A lysine on one of the target's helices is the most distinctive residue of this site, with its positive charge lying near a proline-rich loop and a stretch of exposed strands. The target is the archaeal large ribosomal subunit protein uL11.

Target sequence: MKKKGDNMADTVEVLVEGGKATPGQPLGPALGPLGVNIPQIVGAINEKTKAFDGMKVPVKIIIDKDKNFEIKVGTPPTSSLVTKELGIEKGSGSTKADKVGDLKIEQVVKIAQMKGDSLMGKDVKMRSLEVIGTCDSMGVTIDGKEPRAIRKDILDGAYDQAFVE

The starting design was a 67-residue minibinder: DMLEKFERVVRFYSEEIREEMIEKFRESDGTFDAMEEILEDALEETGDEESFMKGAFELMDEMEEDQ

A model of the two together, with the target as the first chain:
Amino acid sequence: MKKKGDNMADTVEVLVEGGKATPGQPLGPALGPLGVNIPQIVGAINEKTKAFDGMKVPVKIIIDKDKNFEIKVGTPPTSSLVTKELGIEKGSGSTKADKVGDLKIEQVVKIAQMKGDSLMGKDVKMRSLEVIGTCDSMGVTIDGKEPRAIRKDILDGAYDQAFVE
Amino acid sequence: DMLEKFERVVRFYSEEIREEMIEKFRESDGTFDAMEEILEDALEETGDEESFMKGAFELMDEMEEDQ
């Protein structure tokens, strides 16, 4: 139990809008009793979450007994990153997900890089194939191709230049 | 094993909502990304930010454990 006087790290868990964390609520009241440099932590959060601008991001702040901190961020689901890249929202009056749109392969790679270790693939190529699987479920094409077709082309090496860093 | 992880992720929701979320997961590809999507859908449908936060942080812990 943390309240039994052990030397334990404190953990603060909050939702922030990517790149727009502030020292106000909820971070100020959550961090204030811990005696930490709140502006420094807010700056670090915004740096780590700037890629997710406009999205709600779960953020875990781990503060050790020496008042050093570590920030871990969760990522939005791949489907939300796809719709963000497409700039689309379904407007039919239902909650049906968007099913029409086209991404460039470079945008797929961008999403795969943003997701990083949240995806199962070991490298950017395999993670991009996972993103393409999500596009298939959503009815989104890549470079004008059906997801299954571009998957074959990728596995055959036709897009290898897109995965070079 | 992934279903057990998701059962822990959604334990903070009411039984009715939890059962819907688990059924959606069974119909999915069974990945952490699917868990993230189902959590976000539940937030949009219910507005329950508290359960969403608890589930999201449990999910982050489950991903670290899988390392």

Every structure and change in binding described here came from a prediction model's assessment of the interface, and nothing was measured.

At the start, the binder's helix 3 faced that lysine, K115, along with target P77 and T78. Helix 4 lay across the target strands bearing L15, P58 and K60. Substitutions always refer to the binder, and each candidate was compared with the template, meaning the best design up to that point.

The first candidate was E36L/F52L/M53S. E36 had rested against target P77 and formed a salt bridge with K115, while F52 and M53 both touched target L15. Predicted affinity fell sharply, and the model could not place the binder with confidence. Losing a charge pair and thinning the cover over L15 were both plausible causes, but they could not be separated.

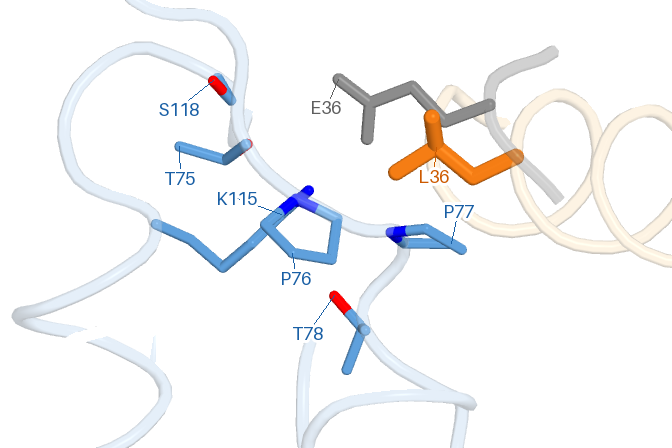
E36L overlaid on the template's pose near target P77 and K115, with the old side chain gray, the new one orange and target residues blue. Only one of the repeated predictions is pictured each time, with dashes for its possible hydrogen bonds; only those that persist from model to model count as bonds in the text.

Next came E40Y, at a helix 3 glutamate that touched target P77 and hydrogen-bonded to S80. This candidate was predicted to bind far more tightly. The tyrosine lay against target P76 and P77 and made a hydrogen bond to the backbone of target K56. Aromatic rings pair well with prolines, so the gain probably came from covering the loop while anchoring the hydroxyl on a neighboring strand. E40Y entered the template.

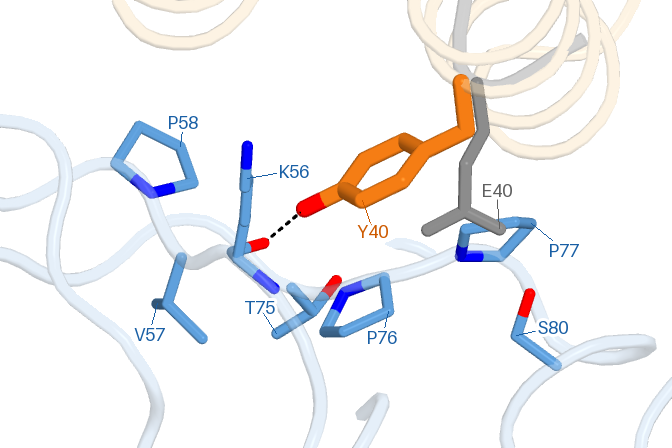
E40Y among target K56, P76, P77 and S80.

D33E/M53W/D61W enlarged side chains on both helices. D33 had hydrogen-bonded to the backbone and side chain of target T78, touched L119 and paired with K115. M53 lay on target V14 and L15, and D61 formed a salt bridge with target K60. Computed binding went down steeply, with no reliable arrangement of the complex. The tryptophans may have been too bulky, or the longer acid a poor fit.

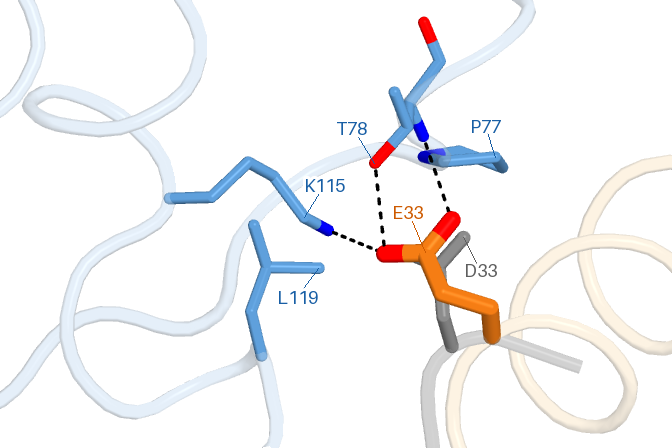
D33E beside target T78, K115 and L119.

In E49M/F52M/A56S, the affected contacts were the salt bridge from E49 to target K56, F52 against target L15, and A56 against target P58. The combination was expected to reduce affinity. M49 touched target L15 and K56 without a charge pair, while M52 and S56 kept their predecessors' partners. The missing salt bridge, the lost ring or a polar hydroxyl against proline could each have contributed.

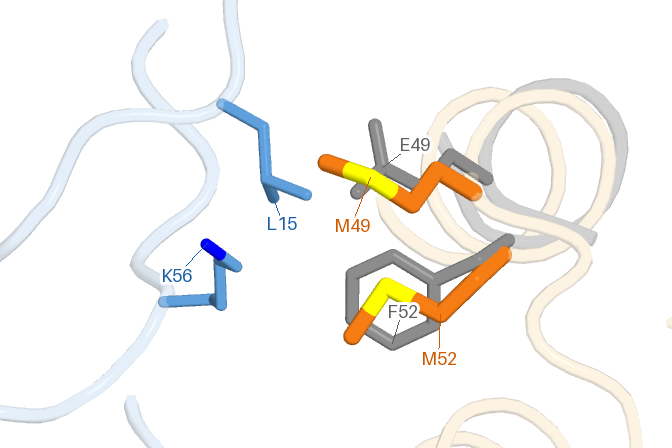
E49M and F52M with target L15 and K56.

D33E was then tried alone, adding a methylene to the acid that engaged target T78, K115 and L119. Predicted affinity fell, though less than when the tryptophans accompanied it. The glutamate kept the hydrogen bonds and salt bridge but no longer nestled against T78. Elsewhere, binder E36 lost a hydrogen bond to target T75, and binder L43 gained contact with target K56. The shorter aspartate apparently made the same polar bonds with a closer fit.

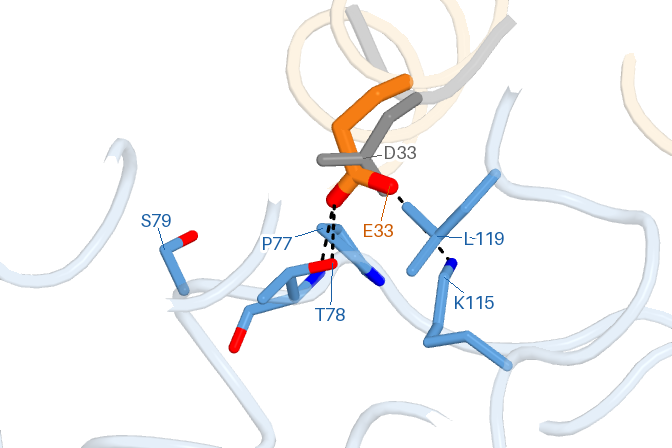
D33E with target T78, S79, K115 and L119.

Another candidate combined L43Y/M53S/A56L. L43 had only grazed target K56, M53 covered target V14 and L15, and A56 sat on target P58. It was predicted to bind better and became the template, with Y40 retained. Y43 lay along target K56 and hydrogen-bonded to it, L56 put a larger hydrophobic group on P58, and S53 hardly reached L15. Binder M60 and E64 also picked up contacts with target K60, although D61 came close to the like-charged target E13 and E36 lost its bond to target T75. The tyrosine and leucine plausibly outweighed those costs, but neither was tested alone.

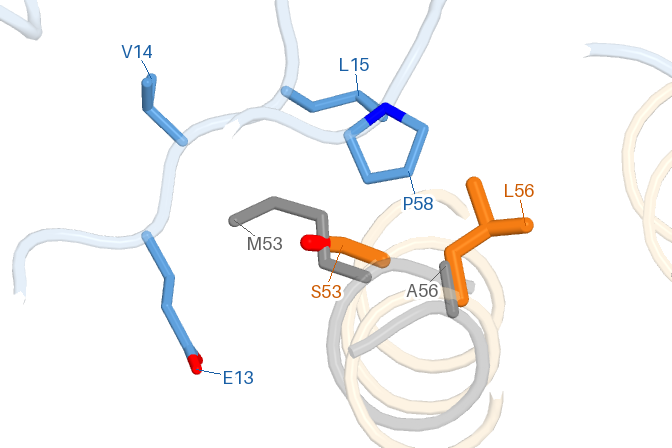
M53S and A56L facing target V14, L15 and P58.

E36L/I38V/G55A replaced the glutamate that met target P77 and K115, together with two residues that had no lasting target contact. The candidate was predicted to bind far more weakly, and its placement was uncertain. Suspicion fell on E36L, which it shared with the first candidate, although the other substitutions could have disturbed the binder's own packing.

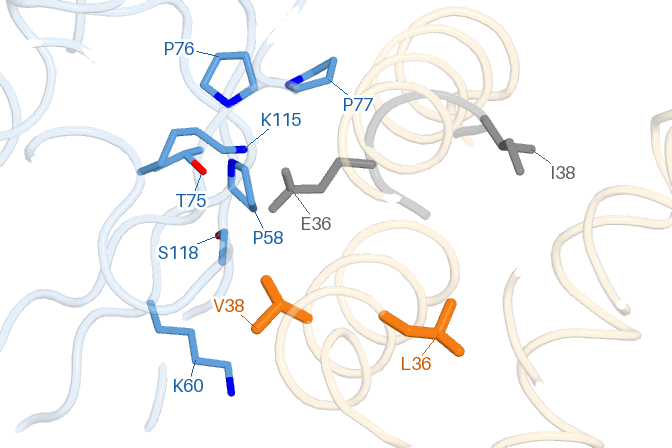
E36L and I38V overlaid on the template's pose, with target P58, P77 and K115.

E36L by itself exchanged that partner of target P77 and K115 for a hydrophobic side chain of similar size. Computed binding again dropped a long way, and no dependable complex emerged. This substitution was therefore sufficient for a large loss, most likely because leucine could not pair with the lysine's charge.

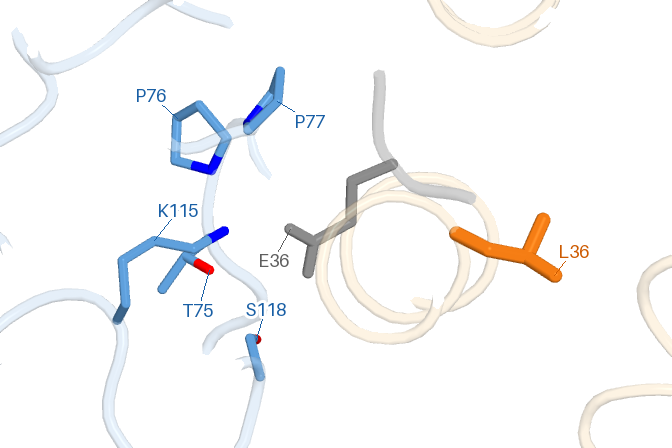
E36L superimposed on the template's pose near target P77, K115 and S118.

S51A removed a hydroxyl from a helix 4 position with no consistent target partner. Predicted affinity was essentially unchanged, and the template kept its serine. The alanine also stayed out of the interface, so its greater preference for helices seemed to matter little here.

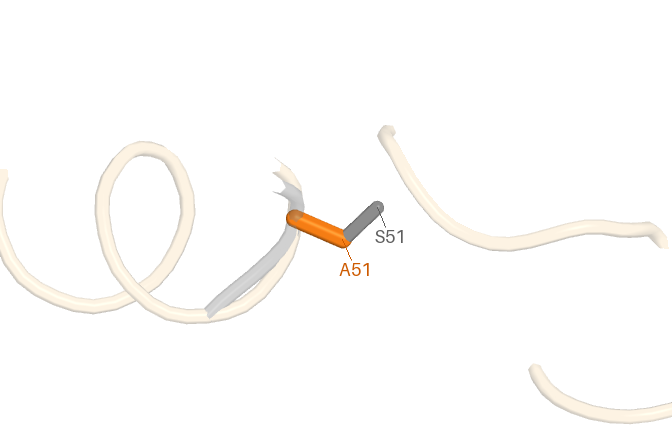
S51A, with no target residue near enough to be shown.

E44D shortened a helix 3 acid that only brushed target K90. Computed binding stayed about level, and the substitution was not carried forward. The aspartate made no persistent contact, suggesting that the approach to K90 had been worth little.

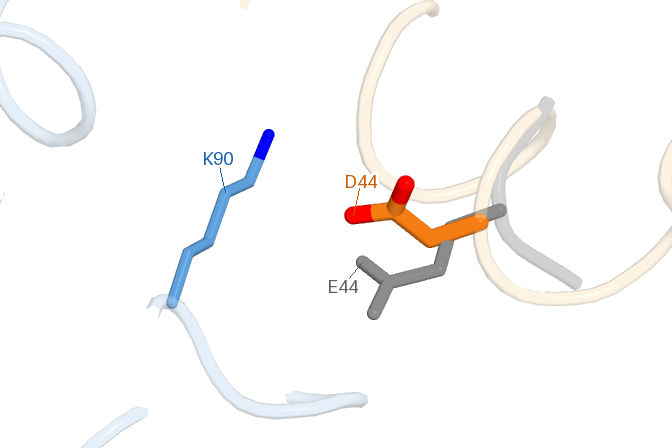
E44D and target K90.

E36L/Y40F/M60L removed the acid facing target K115, the hydroxyl bonded to the backbone of target K56, and a methionine spread across target P58, K60, K72, V73 and G74. This set was expected to reduce affinity greatly, and the model found no convincing way to dock it. Since E36L alone had done as much, the result said little about Y40F or M60L.

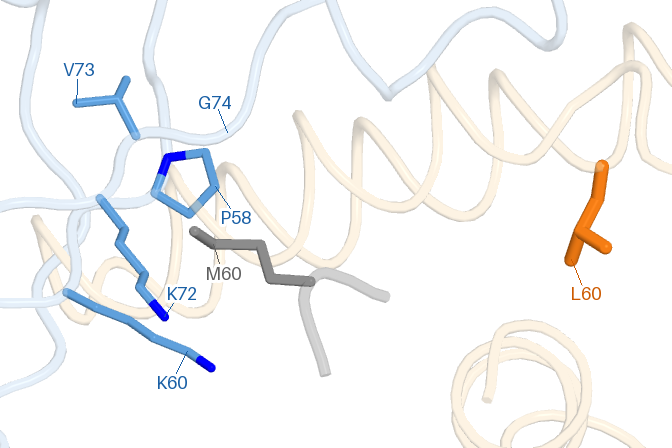
M60L overlaid on the template's pose among target P58, K60, K72, V73 and G74.

E44R reversed the charge of the residue at the edge of target K90. The candidate was predicted to bind about as well as the template, which stayed in place. The arginine made only glancing contact with target S80. Tolerance of either charge suggested that position 44 lay outside the working interface.

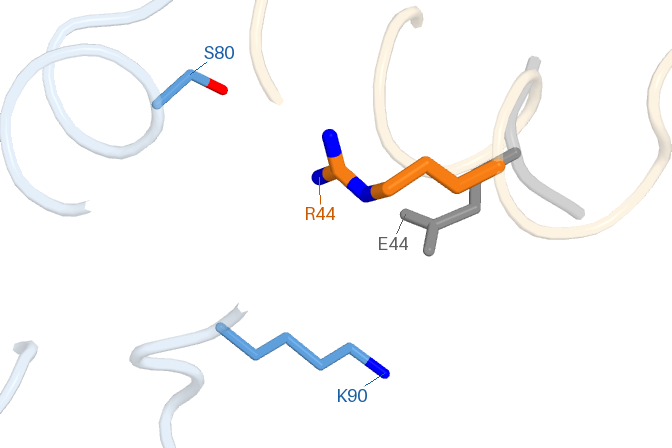
E44R with target S80 and K90.

E44L/L56Y/F57L changed that same peripheral residue along with L56, which sat on target P58, and F57, which spanned target E13, V14, P58, V59 and K60. A large fall in predicted affinity followed, leaving no trustworthy structure to inspect. Tyrosine may have crowded P58, while leucine may have covered the strands less fully than the phenyl ring had.

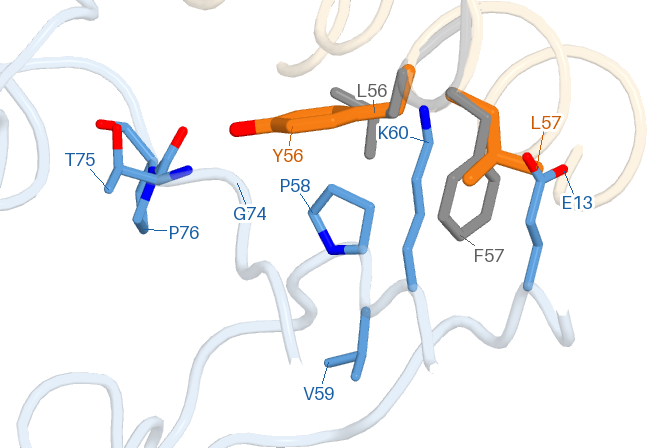
F57L and L56Y laid onto the template's pose near target E13, P58, V59 and K60.

In E44I/E49Q/M60P, the original residues had skimmed target K90 (E44), met target L15 and K56 (E49), and filled the space between target P58 and G74 (M60). It was predicted to bind far worse and could not be positioned reliably. Proline was the leading suspect, since it lacks the backbone NH that a helix needs and has little of methionine's reach. Neutralizing E49 may have added to the loss.

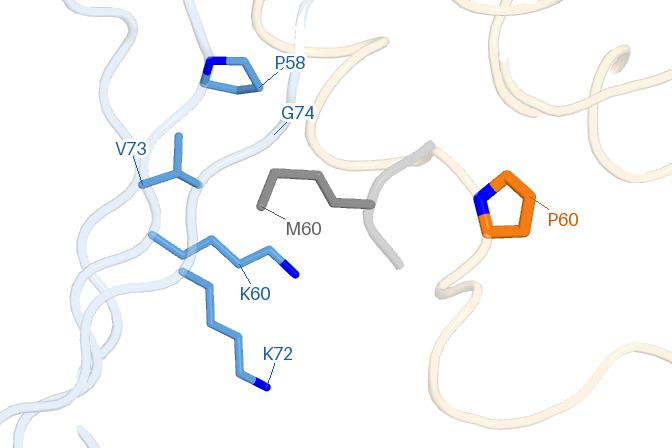
M60P on the template's pose, with target P58, K60, K72, V73 and G74.

T31V/D33L/L56I involved a loop threonine just within reach of target M120, the aspartate bonded to target T78 and K115, and the leucine on target P58. Computed binding went down heavily. V31 had no stable contact and I56 stayed on P58, while L33 touched only target L119, giving up the hydrogen bonds and salt bridge. Binder E36 also slipped off target P77, Y43 lost its hydrogen bond to target K56, and M63 left target S118, although S53 settled onto target L15. Loss of the polar anchor at 33 was the likeliest explanation, though it was not isolated.

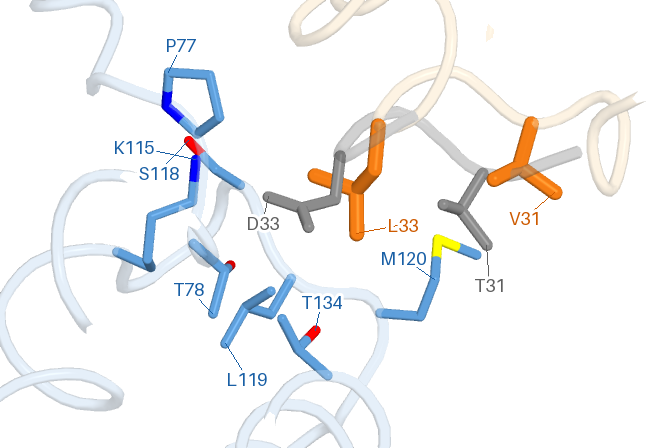
D33L and T31V near target T78, K115, L119 and M120.

E36Y put an aromatic ring in place of the glutamate between target P77 and K115. Much weaker binding was predicted. The tyrosine touched target G74 and kept neither original contact. Together with E36L, this suggested that the position needed a negative charge facing K115, for which added surface was no replacement.

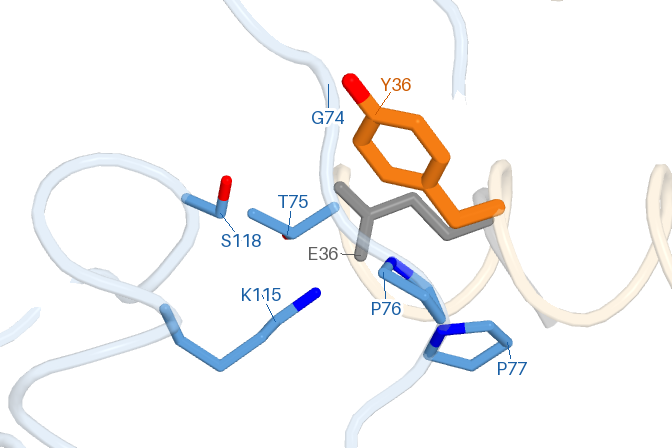
E36Y among target G74, P77 and K115.

D33Q/E44Q/M63S turned the acid at target T78 and K115 into an amide, did the same near target K90, and shortened the methionine resting on target S118. Predicted affinity fell by a wide margin. Q33 and S63 had no regular partners, while Q44 still grazed K90. Binder Y43 lost its hydrogen bond to target K56 and M60 withdrew from target V73 and G74, as S53 gained contact with target L15. A longer, neutral residue at 33 fitted the earlier losses there, but M63S could have shared the blame.

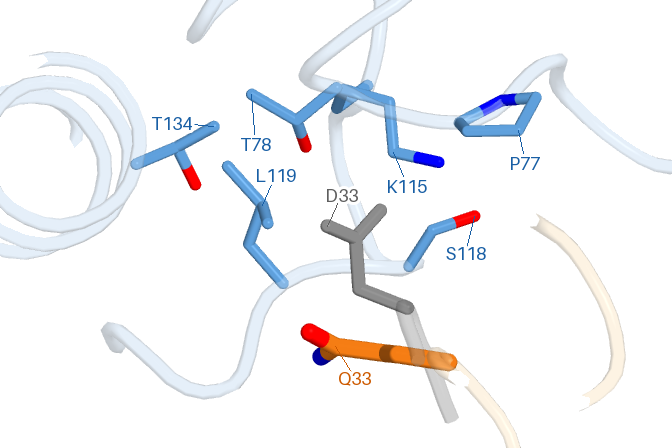
D33Q with target T78, K115, S118 and L119.

E49L/L56D/F57L ran along helix 4, where E49 had touched target L15 and paired with K56, L56 had covered target P58, and F57 had lain across the adjoining strands. This candidate was predicted to bind much more weakly, with no well-defined complex. Burying a carboxylate against proline would probably be costly, as might losing the salt bridge and the ring, but their shares remained unknown.

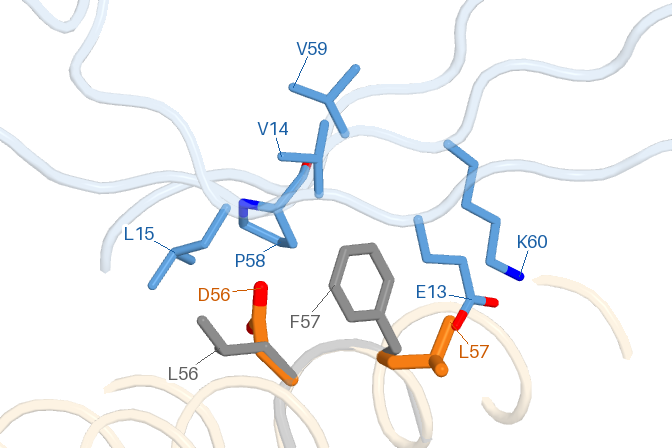
F57L and L56D overlaid on the template's pose beside target E13, V14, P58 and K60.

The best design overall carried E40Y/L43Y/M53S/A56L. It had a confidently modelled interface and was predicted to bind far more tightly than the starting design.

Final sequence: DMLEKFERVVRFYSEEIREEMIEKFRESDGTFDAMEEILYDAYEETGDEESFSKGLFELMDEMEEDQ

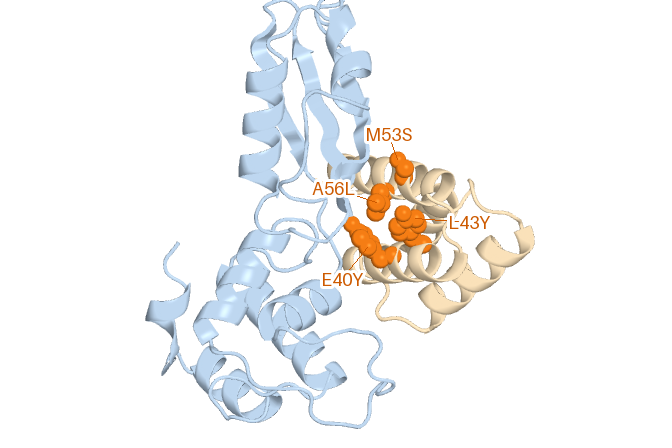
The whole final complex, with the target pale blue, the binder pale orange and the side chains that differ from the start as orange spheres.

For this target, the predictions favored acids at binder positions 33 and 36, both facing target K115. Aspartate suited 33, where it also bonded to target T78 and even glutamate lowered predicted affinity. Glutamate suited 36, where leucine and tyrosine each caused a large computed loss. The clearest single gain came from tyrosine at 40, with its ring on target P76 and P77 and a hydrogen bond to the K56 backbone.

Over the strands, the favored design placed tyrosine at 43 and glutamate at 49 against target K56, with a hydrophobic face of F52, L56, F57 and M60 covering target L15, P58 and their neighbors. Binder D61 and E64 paired with the target lysines at the rim. Support for these positions was less direct, resting on modelled contacts and combined substitutions. Positions 44 and 51 tolerated the single substitutions tried, and serine at 53 was acceptable alongside Y43 and L56. The predictions argued most firmly against disturbing the acids at target K115, and more tentatively against a polar or oversized residue at binder position 56, a smaller one at 57, or a proline within helix 4.